The target is the hydrogenase isoenzymes formation protein HypC, from Pseudomonadota.

Target sequence: MLPHDHPATCRGGPTRIMCLAIPMQITRIDGDTARAASRGIERDIDLMLVQDQDIALGDFVIVHVGYALQRLDPEEALATWQLLDEMDEGALGHA

Starting minibinder sequence: QSKADIYKKFIRRIAKRLVKNFKKVVKKYGKKPAKKLKDPLQDFIDDVDDDEIKDRFGKIVKKID

This is the structural model for those sequences.
């Protein structure tokens, strides 16, 4: 298998709009850095902006360019993905 | 339509929290660590395209530059 994997945002994003910010779930915490996953994307993210929010394993955060911007409740994370999927369906029809 | 409006409202709420979070980072960690966040956060704030939020973020950036 060749190492020609796309960047994580391209694999998890249905359109270029998803690059603005996406929900991801924390799978490992290592100080100010965490591992997060969403829809086949796994990446290291920076937690500096949310360190006072009691981030724990399994929590959701909204991520921009490798930075956790804000903690999300699980219901918020799901609703955001549903919204992104619905907007992507319309955006794909735009082309 | 309403879906795009809902998403924009959510993103504006995230941006407002982000500005508050960034201010806390500056207070807790000082200017040097906060500067590494400046560019990625500015990129996000620009995409939100909200004058009030841009102004608030810009004031924090000026204090750390």
């Amino acid at each position: 298998m060749l190492p020609h994997d796309h960047p994580a945002t391209c694999r998890g994003g249905p359109t270029r709009i998803m690059c603005l910010a996406i929900p991801m779930q924390i799978t490992r915490i290592d100080g100010d850095t965490a591992r997060a996953a969403s829809r086949g994307i796994e990446r290291d993210i920076d937690l500096m902006l949310v360190q006072d929010q009691d981030i724990a394993l399994g929590d959701f955060v909204i991520v921009h360019v490798g930075y956790a911007l804000q903690r999300l409740d699980p219901e918020e994370a799901l609703a955001t993905w549903q919204l992104l999927d619905e907007m992507d369906e319309g955006a794909l029809g735009h082309a | 339509q309403s879906k795009a409006d809902i998403y924009k409202k959510f993103i504006r709420r995230i941006a407002k929290r982000l500005v508050k979070n960034f201010k806390k980072v500056v207070k807790k960690y000082g200017k040097k660590p906060a500067k590494k966040l400046k560019d990625p956060l500015q990129d996000f704030i620009d995409d939100v395209d909200d004058d009030e939020i841009k102004d608030r973020f810009g004031k924090i950036v000026k204090k750390i530059d």

All structures and outcomes here come from computational prediction rather than measurement, so real binding may differ.

## Mutant 1: Phe44Ser

Q: For binding to HypC, is the binder substitution Phe44Ser an upgrade or a downgrade?

A: A large predicted downgrade, so the starting design remains the parent sequence. Phe44, on the binder's second helix, rests against target Leu20, His64 and Leu69. Serine still touches His64 and forms a hydrogen bond with it, but reaches neither leucine. Elsewhere, the binder loses some packing against target Leu49 and Leu72. A hydrogen bond seems poor compensation for the broad nonpolar face of the ring.

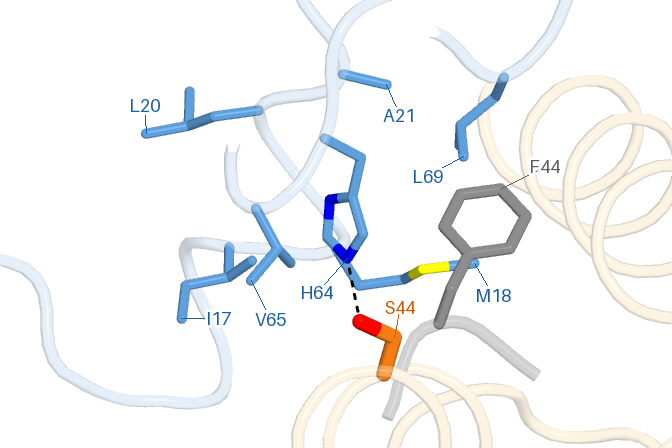
Phe44Ser, with the old side chain in gray, the new one in orange and target residues, including Leu20, His64 and Leu69, in blue. These views use one predicted model apiece and draw its polar contacts as dashes; the description keeps to bonds found in a majority of the models.

## Mutant 2: Lys36Trp

Q: Does Lys36Trp, also on the second helix, do anything to binding at all?

A: Yes, it is predicted to weaken it greatly, and the substitution is dropped. Binder Lys36 forms a salt bridge with target Asp46, whereas the uncharged tryptophan only grazes target Met48. Contacts also shift along the binder's first helix, with gains at Tyr7 and losses at Phe10, Arg17 and Asn21. The cost may reflect both the missing charge pair and a change in how the binder sits.

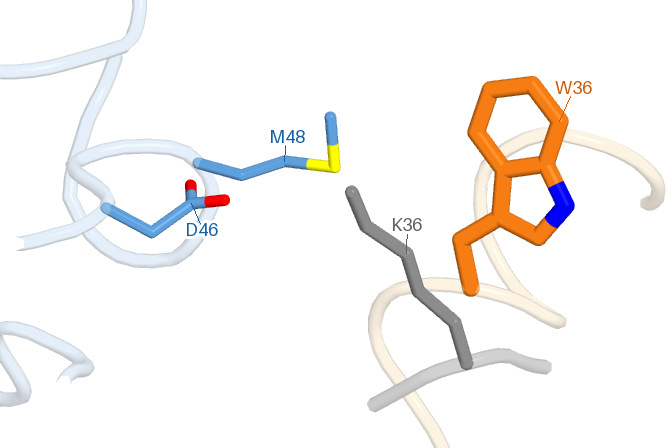
Lys36Trp beside target Asp46 and Met48.

## Mutant 3: Phe22Tyr

Q: Would you expect Phe22Tyr to help this binder engage the target?

A: No, it should hinder engagement in the model, and the parent sequence stands. Phe22, on the binder's first helix, lies against target Leu49, while tyrosine finds no lasting contact. Next door, binder Asn21 loses its packing on Leu49 and its hydrogen bond to the backbone of target Leu69. The added hydroxyl is probably hard to accommodate in such a nonpolar spot.

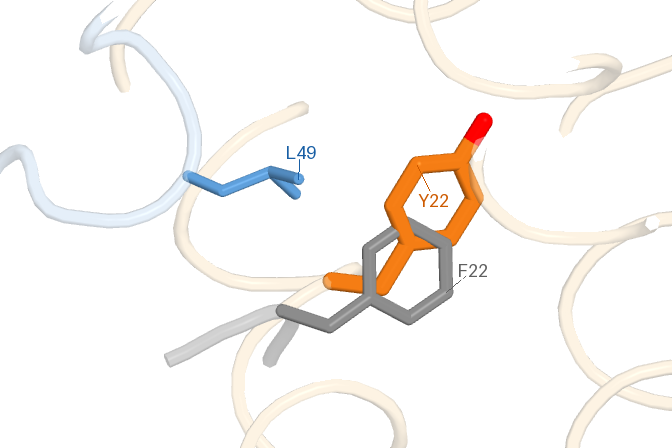
Phe22Tyr near target Leu49.

## Mutant 4: Phe10Gln

Q: Is the Phe10Gln mutant an upgrade or a downgrade for binding?

A: A steep downgrade in predicted binding, so Phe10 stays. From the first helix, its ring contacts target Ile62, Leu72 and Thr80. Glutamine offers just a hydrogen bond to Thr80, and binder Asn21 again loses its hold on target Leu49 and Leu69. A flexible, polar amide is likely a poor cover for this largely hydrophobic patch.

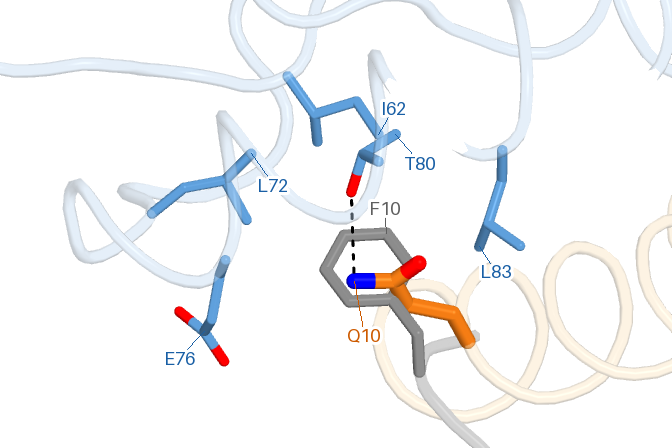
Phe10Gln among target residues including Ile62, Leu72 and Thr80.

## Mutant 5: Leu18Phe

Q: Does exchanging one hydrophobic side chain for another, as in Leu18Phe, affect binding at all?

A: Yes, modelled binding becomes much weaker, and leucine is retained. Binder Leu18, on the first helix, touches both Leu49 and Leu69 of the target, but phenylalanine keeps only Leu69. Shape apparently matters as well as hydrophobicity: a larger, flat ring may not settle where a branched chain does.

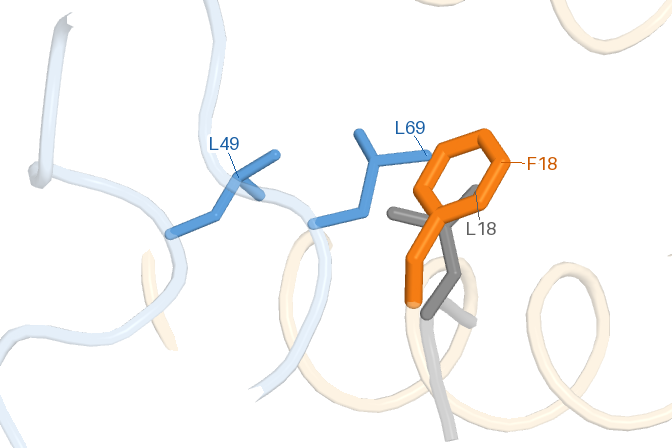
Leu18Phe with target Leu49 and Leu69.

## Mutant 6: Arg17Lys

Q: Should we expect Arg17Lys to help the binder engage HypC?

A: Yes, it is predicted to help, and this mutant becomes the parent sequence. At this first-helix position, arginine and lysine both carry a positive charge and both lean against target Gln70. The slimmer lysine might fit more easily, but the contacts are unchanged and do not explain the gain.

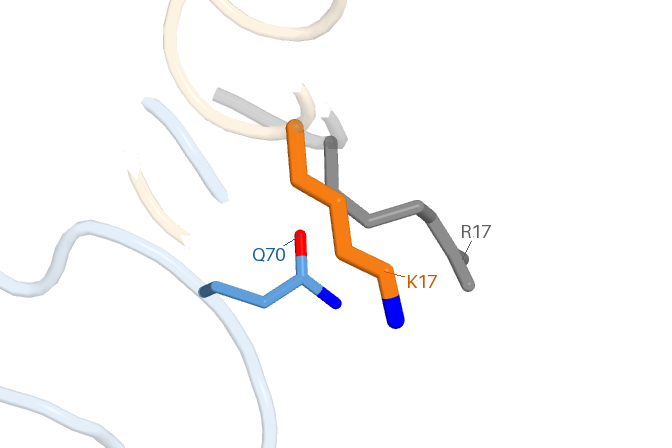
Arg17Lys next to target Gln70.

## Mutant 7: Phe44Trp

Q: Against the new parent sequence, is Phe44Trp an upgrade or a downgrade?

A: A downgrade in computed binding, so it is not carried forward. Tryptophan preserves the phenylalanine's contacts with target Leu20, His64 and Leu69, and even adds a hydrogen bond to the Leu20 backbone. Contacts alone therefore do not account for the result. Taken with the serine mutant, it suggests a site suited to a phenyl ring, with serine too small and tryptophan perhaps too bulky.

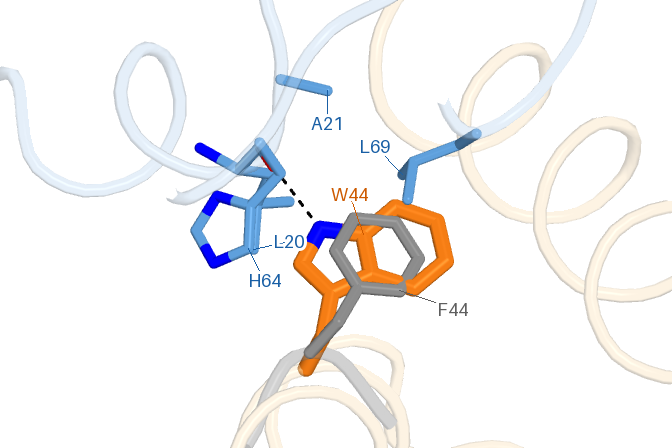
Phe44Trp with target Leu20, Ala21, His64 and Leu69.

## Mutant 8: Lys28Ala

Q: Does Lys28Ala, late in the binder's first helix, do anything to binding?

A: Not really; the prediction is about neutral, and the parent sequence keeps its lysine. Neither side chain makes a persistent contact with HypC, so removing the charge presumably takes little away from the interface.

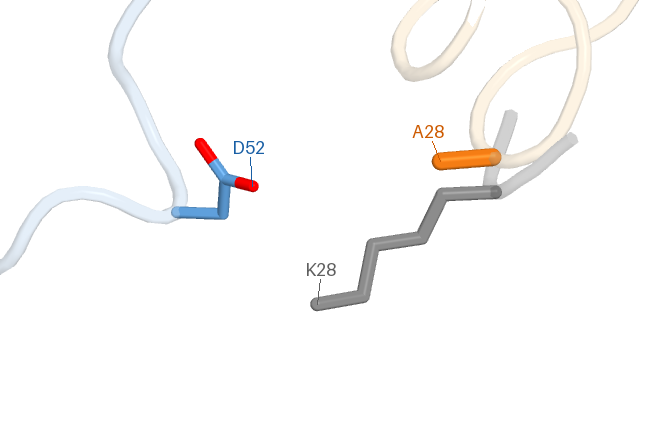
Lys28Ala, shown with target Asp52.

## Mutant 9: Lys3Ala

Q: Would you expect the same exchange near the binder's amino terminus, Lys3Ala, to help engagement?

A: Yes, the model says it should, and it joins Arg17Lys in the parent sequence. Before the change, binder Lys3 lies along target Leu83 and Met87 and forms a salt bridge with target Glu86. Alanine gives up the bridge but sits against Leu83 and Glu86, while binder Ala4 now meets Met87. Farther away, binder Leu18 loses touch with target Leu49. A small, helix-favoring residue may let this end of the binder nestle against the target's helix, outweighing those losses.

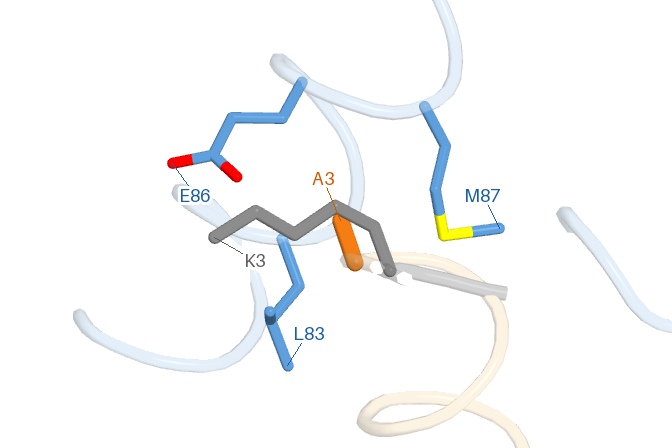
Lys3Ala facing target Leu83, Glu86 and Met87.

## Mutant 10: Asp43Ser

Q: For binding to the target, is Asp43Ser a step up or a step down?

A: Neither; it is predicted to be a sideways move and is not adopted. In the current parent sequence, Asp43 on the second helix only brushes target His64, and serine does the same. So marginal a contact seems not to depend on the negative charge.

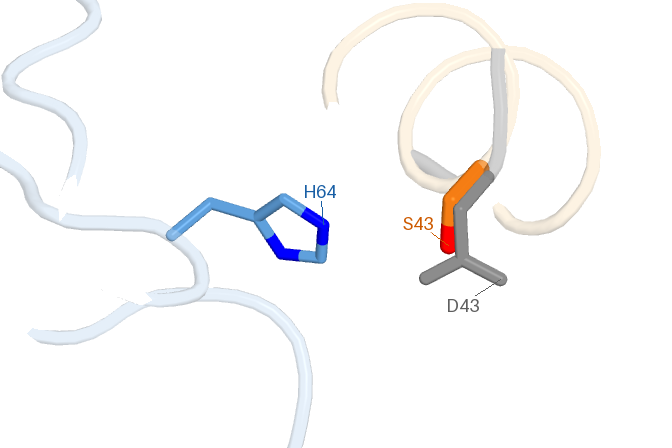
Asp43Ser beside target His64.

## Mutant 11: Lys35Arg

Q: Does Lys35Arg make any difference to binding?

A: Hardly any is predicted, and the parent sequence is unchanged. This second-helix position has no stable partner on the target with either residue. The substitution also preserves the positive charge, so HypC probably encounters much the same surface.

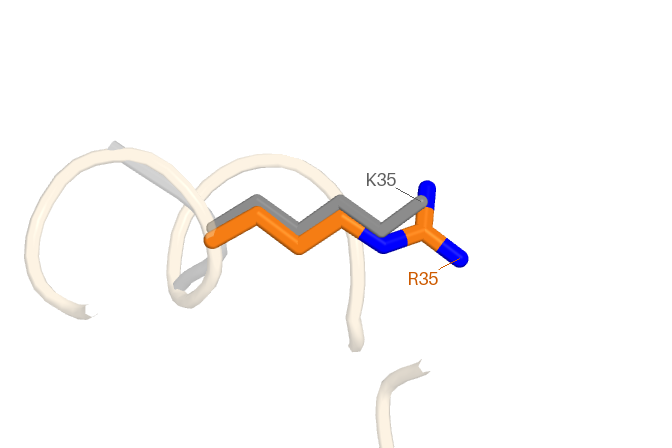
Lys35Arg, with no target residue close enough to be drawn.

## Mutant 12: Tyr7Trp

Q: Would you expect Tyr7Trp, on the first helix, to help the binder engage its target?

A: No, modelled engagement seems essentially unaffected, and tyrosine stays. Binder Tyr7 contacts target Met18, Thr80, Leu84 and Met87, and hydrogen bonds to the target backbone at Leu20 and Ala21. Tryptophan keeps only the packing against Thr80, Leu84 and Met87. Some packing is lost elsewhere too, while the backbone of binder Pro40 gains a hydrogen bond to target His64. Aromatic contact with the target's helix may be what matters most at position 7.

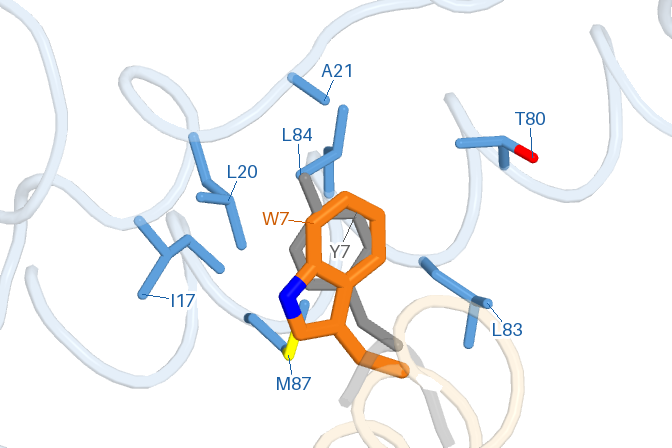
Tyr7Trp among target residues including Leu20, Ala21, Thr80, Leu84 and Met87.

## Mutant 13: Ile14Lys

Q: Is the Ile14Lys mutant an upgrade or a downgrade for binding to HypC?

A: A major predicted downgrade, and it is set aside. Binder Ile14, midway along the first helix, fits against target Ile62, Leu69 and Gln70. Lysine keeps Gln70 and gains a salt bridge to target Glu76, but leaves both hydrophobic partners. Binder Asn21 also loses contact with target Leu49 and Gln53. The new charge pair apparently cannot repay the loss of nonpolar packing.

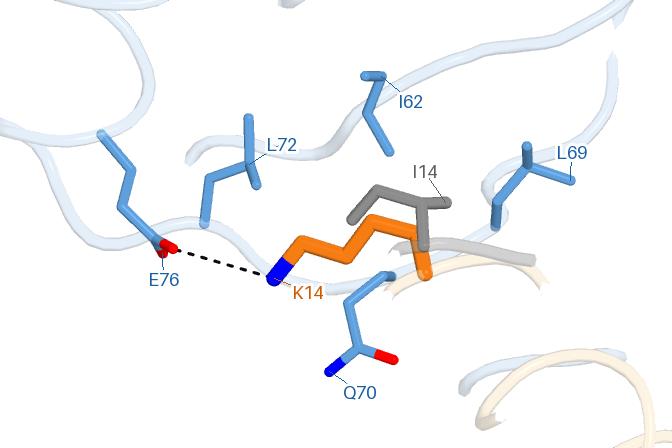
Ile14Lys with target Ile62, Leu69, Gln70, Leu72 and Glu76.

## Mutant 14: Leu41Glu

Q: Does Leu41Glu change binding at all?

A: Yes, it is expected to weaken it severely, so the parent sequence holds. Leu41, on the binder's second helix, presses against target Leu49. With glutamate there, the binder cannot be reliably placed on the target, leaving its new contacts unknown. One plausible cause is the cost of burying a negative charge against a hydrophobic surface.

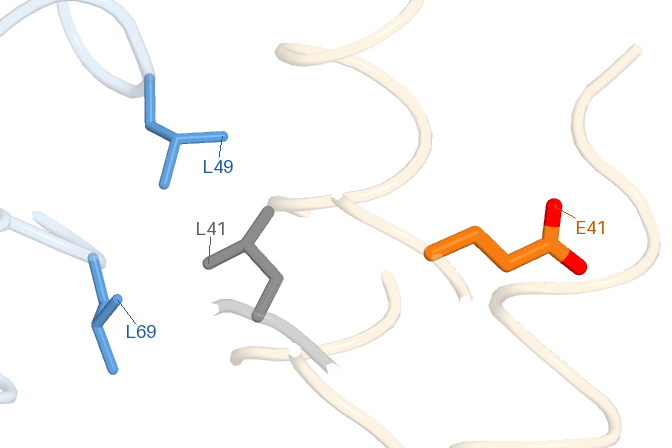
Leu41Glu near target Leu49 and Leu69, with the mutant superimposed on the pose of the parent sequence.

## Mutant 15: Asp43Glu

Q: Should Asp43Glu help this binder engage the target?

A: No, predicted engagement is about the same, and aspartate remains. Glutamate carries the same charge on a longer arm, yet it too only skims target His64. Binder Leu18 regains contact with target Leu49, and the backbone of binder Pro40 hydrogen bonds to His64, without evident benefit. Together with the serine mutant, this suggests a tolerant position at the rim of the interface.

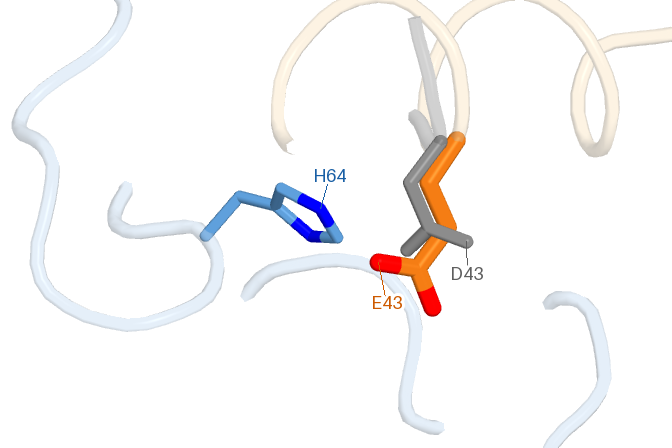
Asp43Glu beside target His64.

## Mutant 16: Leu37Glu

Q: For binding to HypC, is Leu37Glu an upgrade or a downgrade?

A: A large downgrade in the prediction, and it is not kept. From the second helix, binder Leu37 nestles against target Met48, Leu49 and Tyr67. Glutamate holds none of these contacts, and binder Ile14 and Asn21 lose some of theirs as well. The carboxylate probably prefers water to this nonpolar patch, unsettling the wider interface.

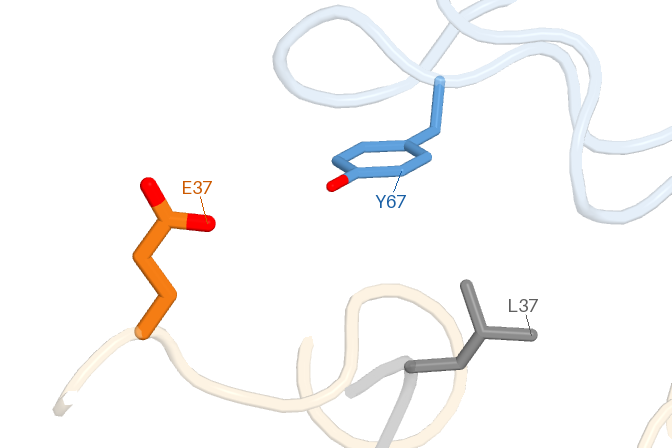
Leu37Glu near target Tyr67, with the parent binder superimposed on the mutant's pose.

## What HypC wants from a binder

The best design overall is Lys3Ala + Arg17Lys, which is predicted to bind better than the starting design and has a confidently modelled interface.

Final sequence: QSAADIYKKFIRRIAKKLVKNFKKVVKKYGKKPAKKLKDPLQDFIDDVDDDEIKDRFGKIVKKID

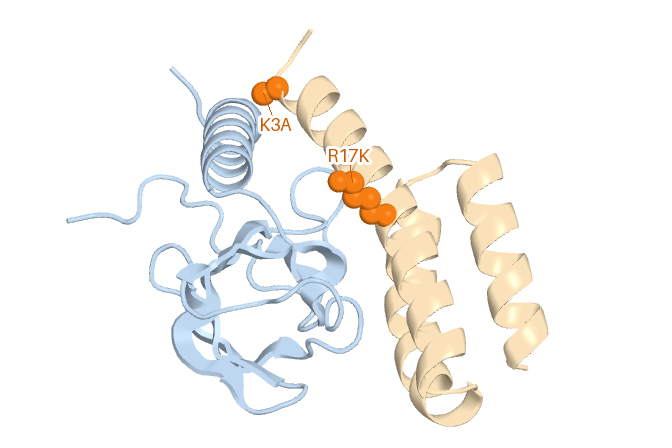
The whole final complex, with HypC in pale blue, the binder in pale orange and the side chains changed by Lys3Ala + Arg17Lys as orange spheres.

The predictions favor a well-fitted hydrophobic face spanning both binder helices. On the first, Phe10 and Ile14 cover the patch around target Ile62, while Leu18 and Phe22 meet target Leu69 and Leu49, respectively. On the second, Leu37 and Leu41 gather around target Leu49, and Phe44 lies against target Leu20, His64 and Leu69. Among the residues compared, the binder does best with phenylalanine at positions 10, 22 and 44 and branched aliphatic side chains at 14, 18, 37 and 41.

Around that core, the predictions favor a binder with alanine at position 3, lysine at 17 and lysine over tryptophan at 36. Position 7 accepts tyrosine or tryptophan, and the substitutions tried at 28, 35 and 43 matter little.

They argue against polar or charged side chains in the core, and against enlarging Leu18 or Phe44. At those core positions, a new hydrogen bond or salt bridge does not appear to make up for a poorer nonpolar fit.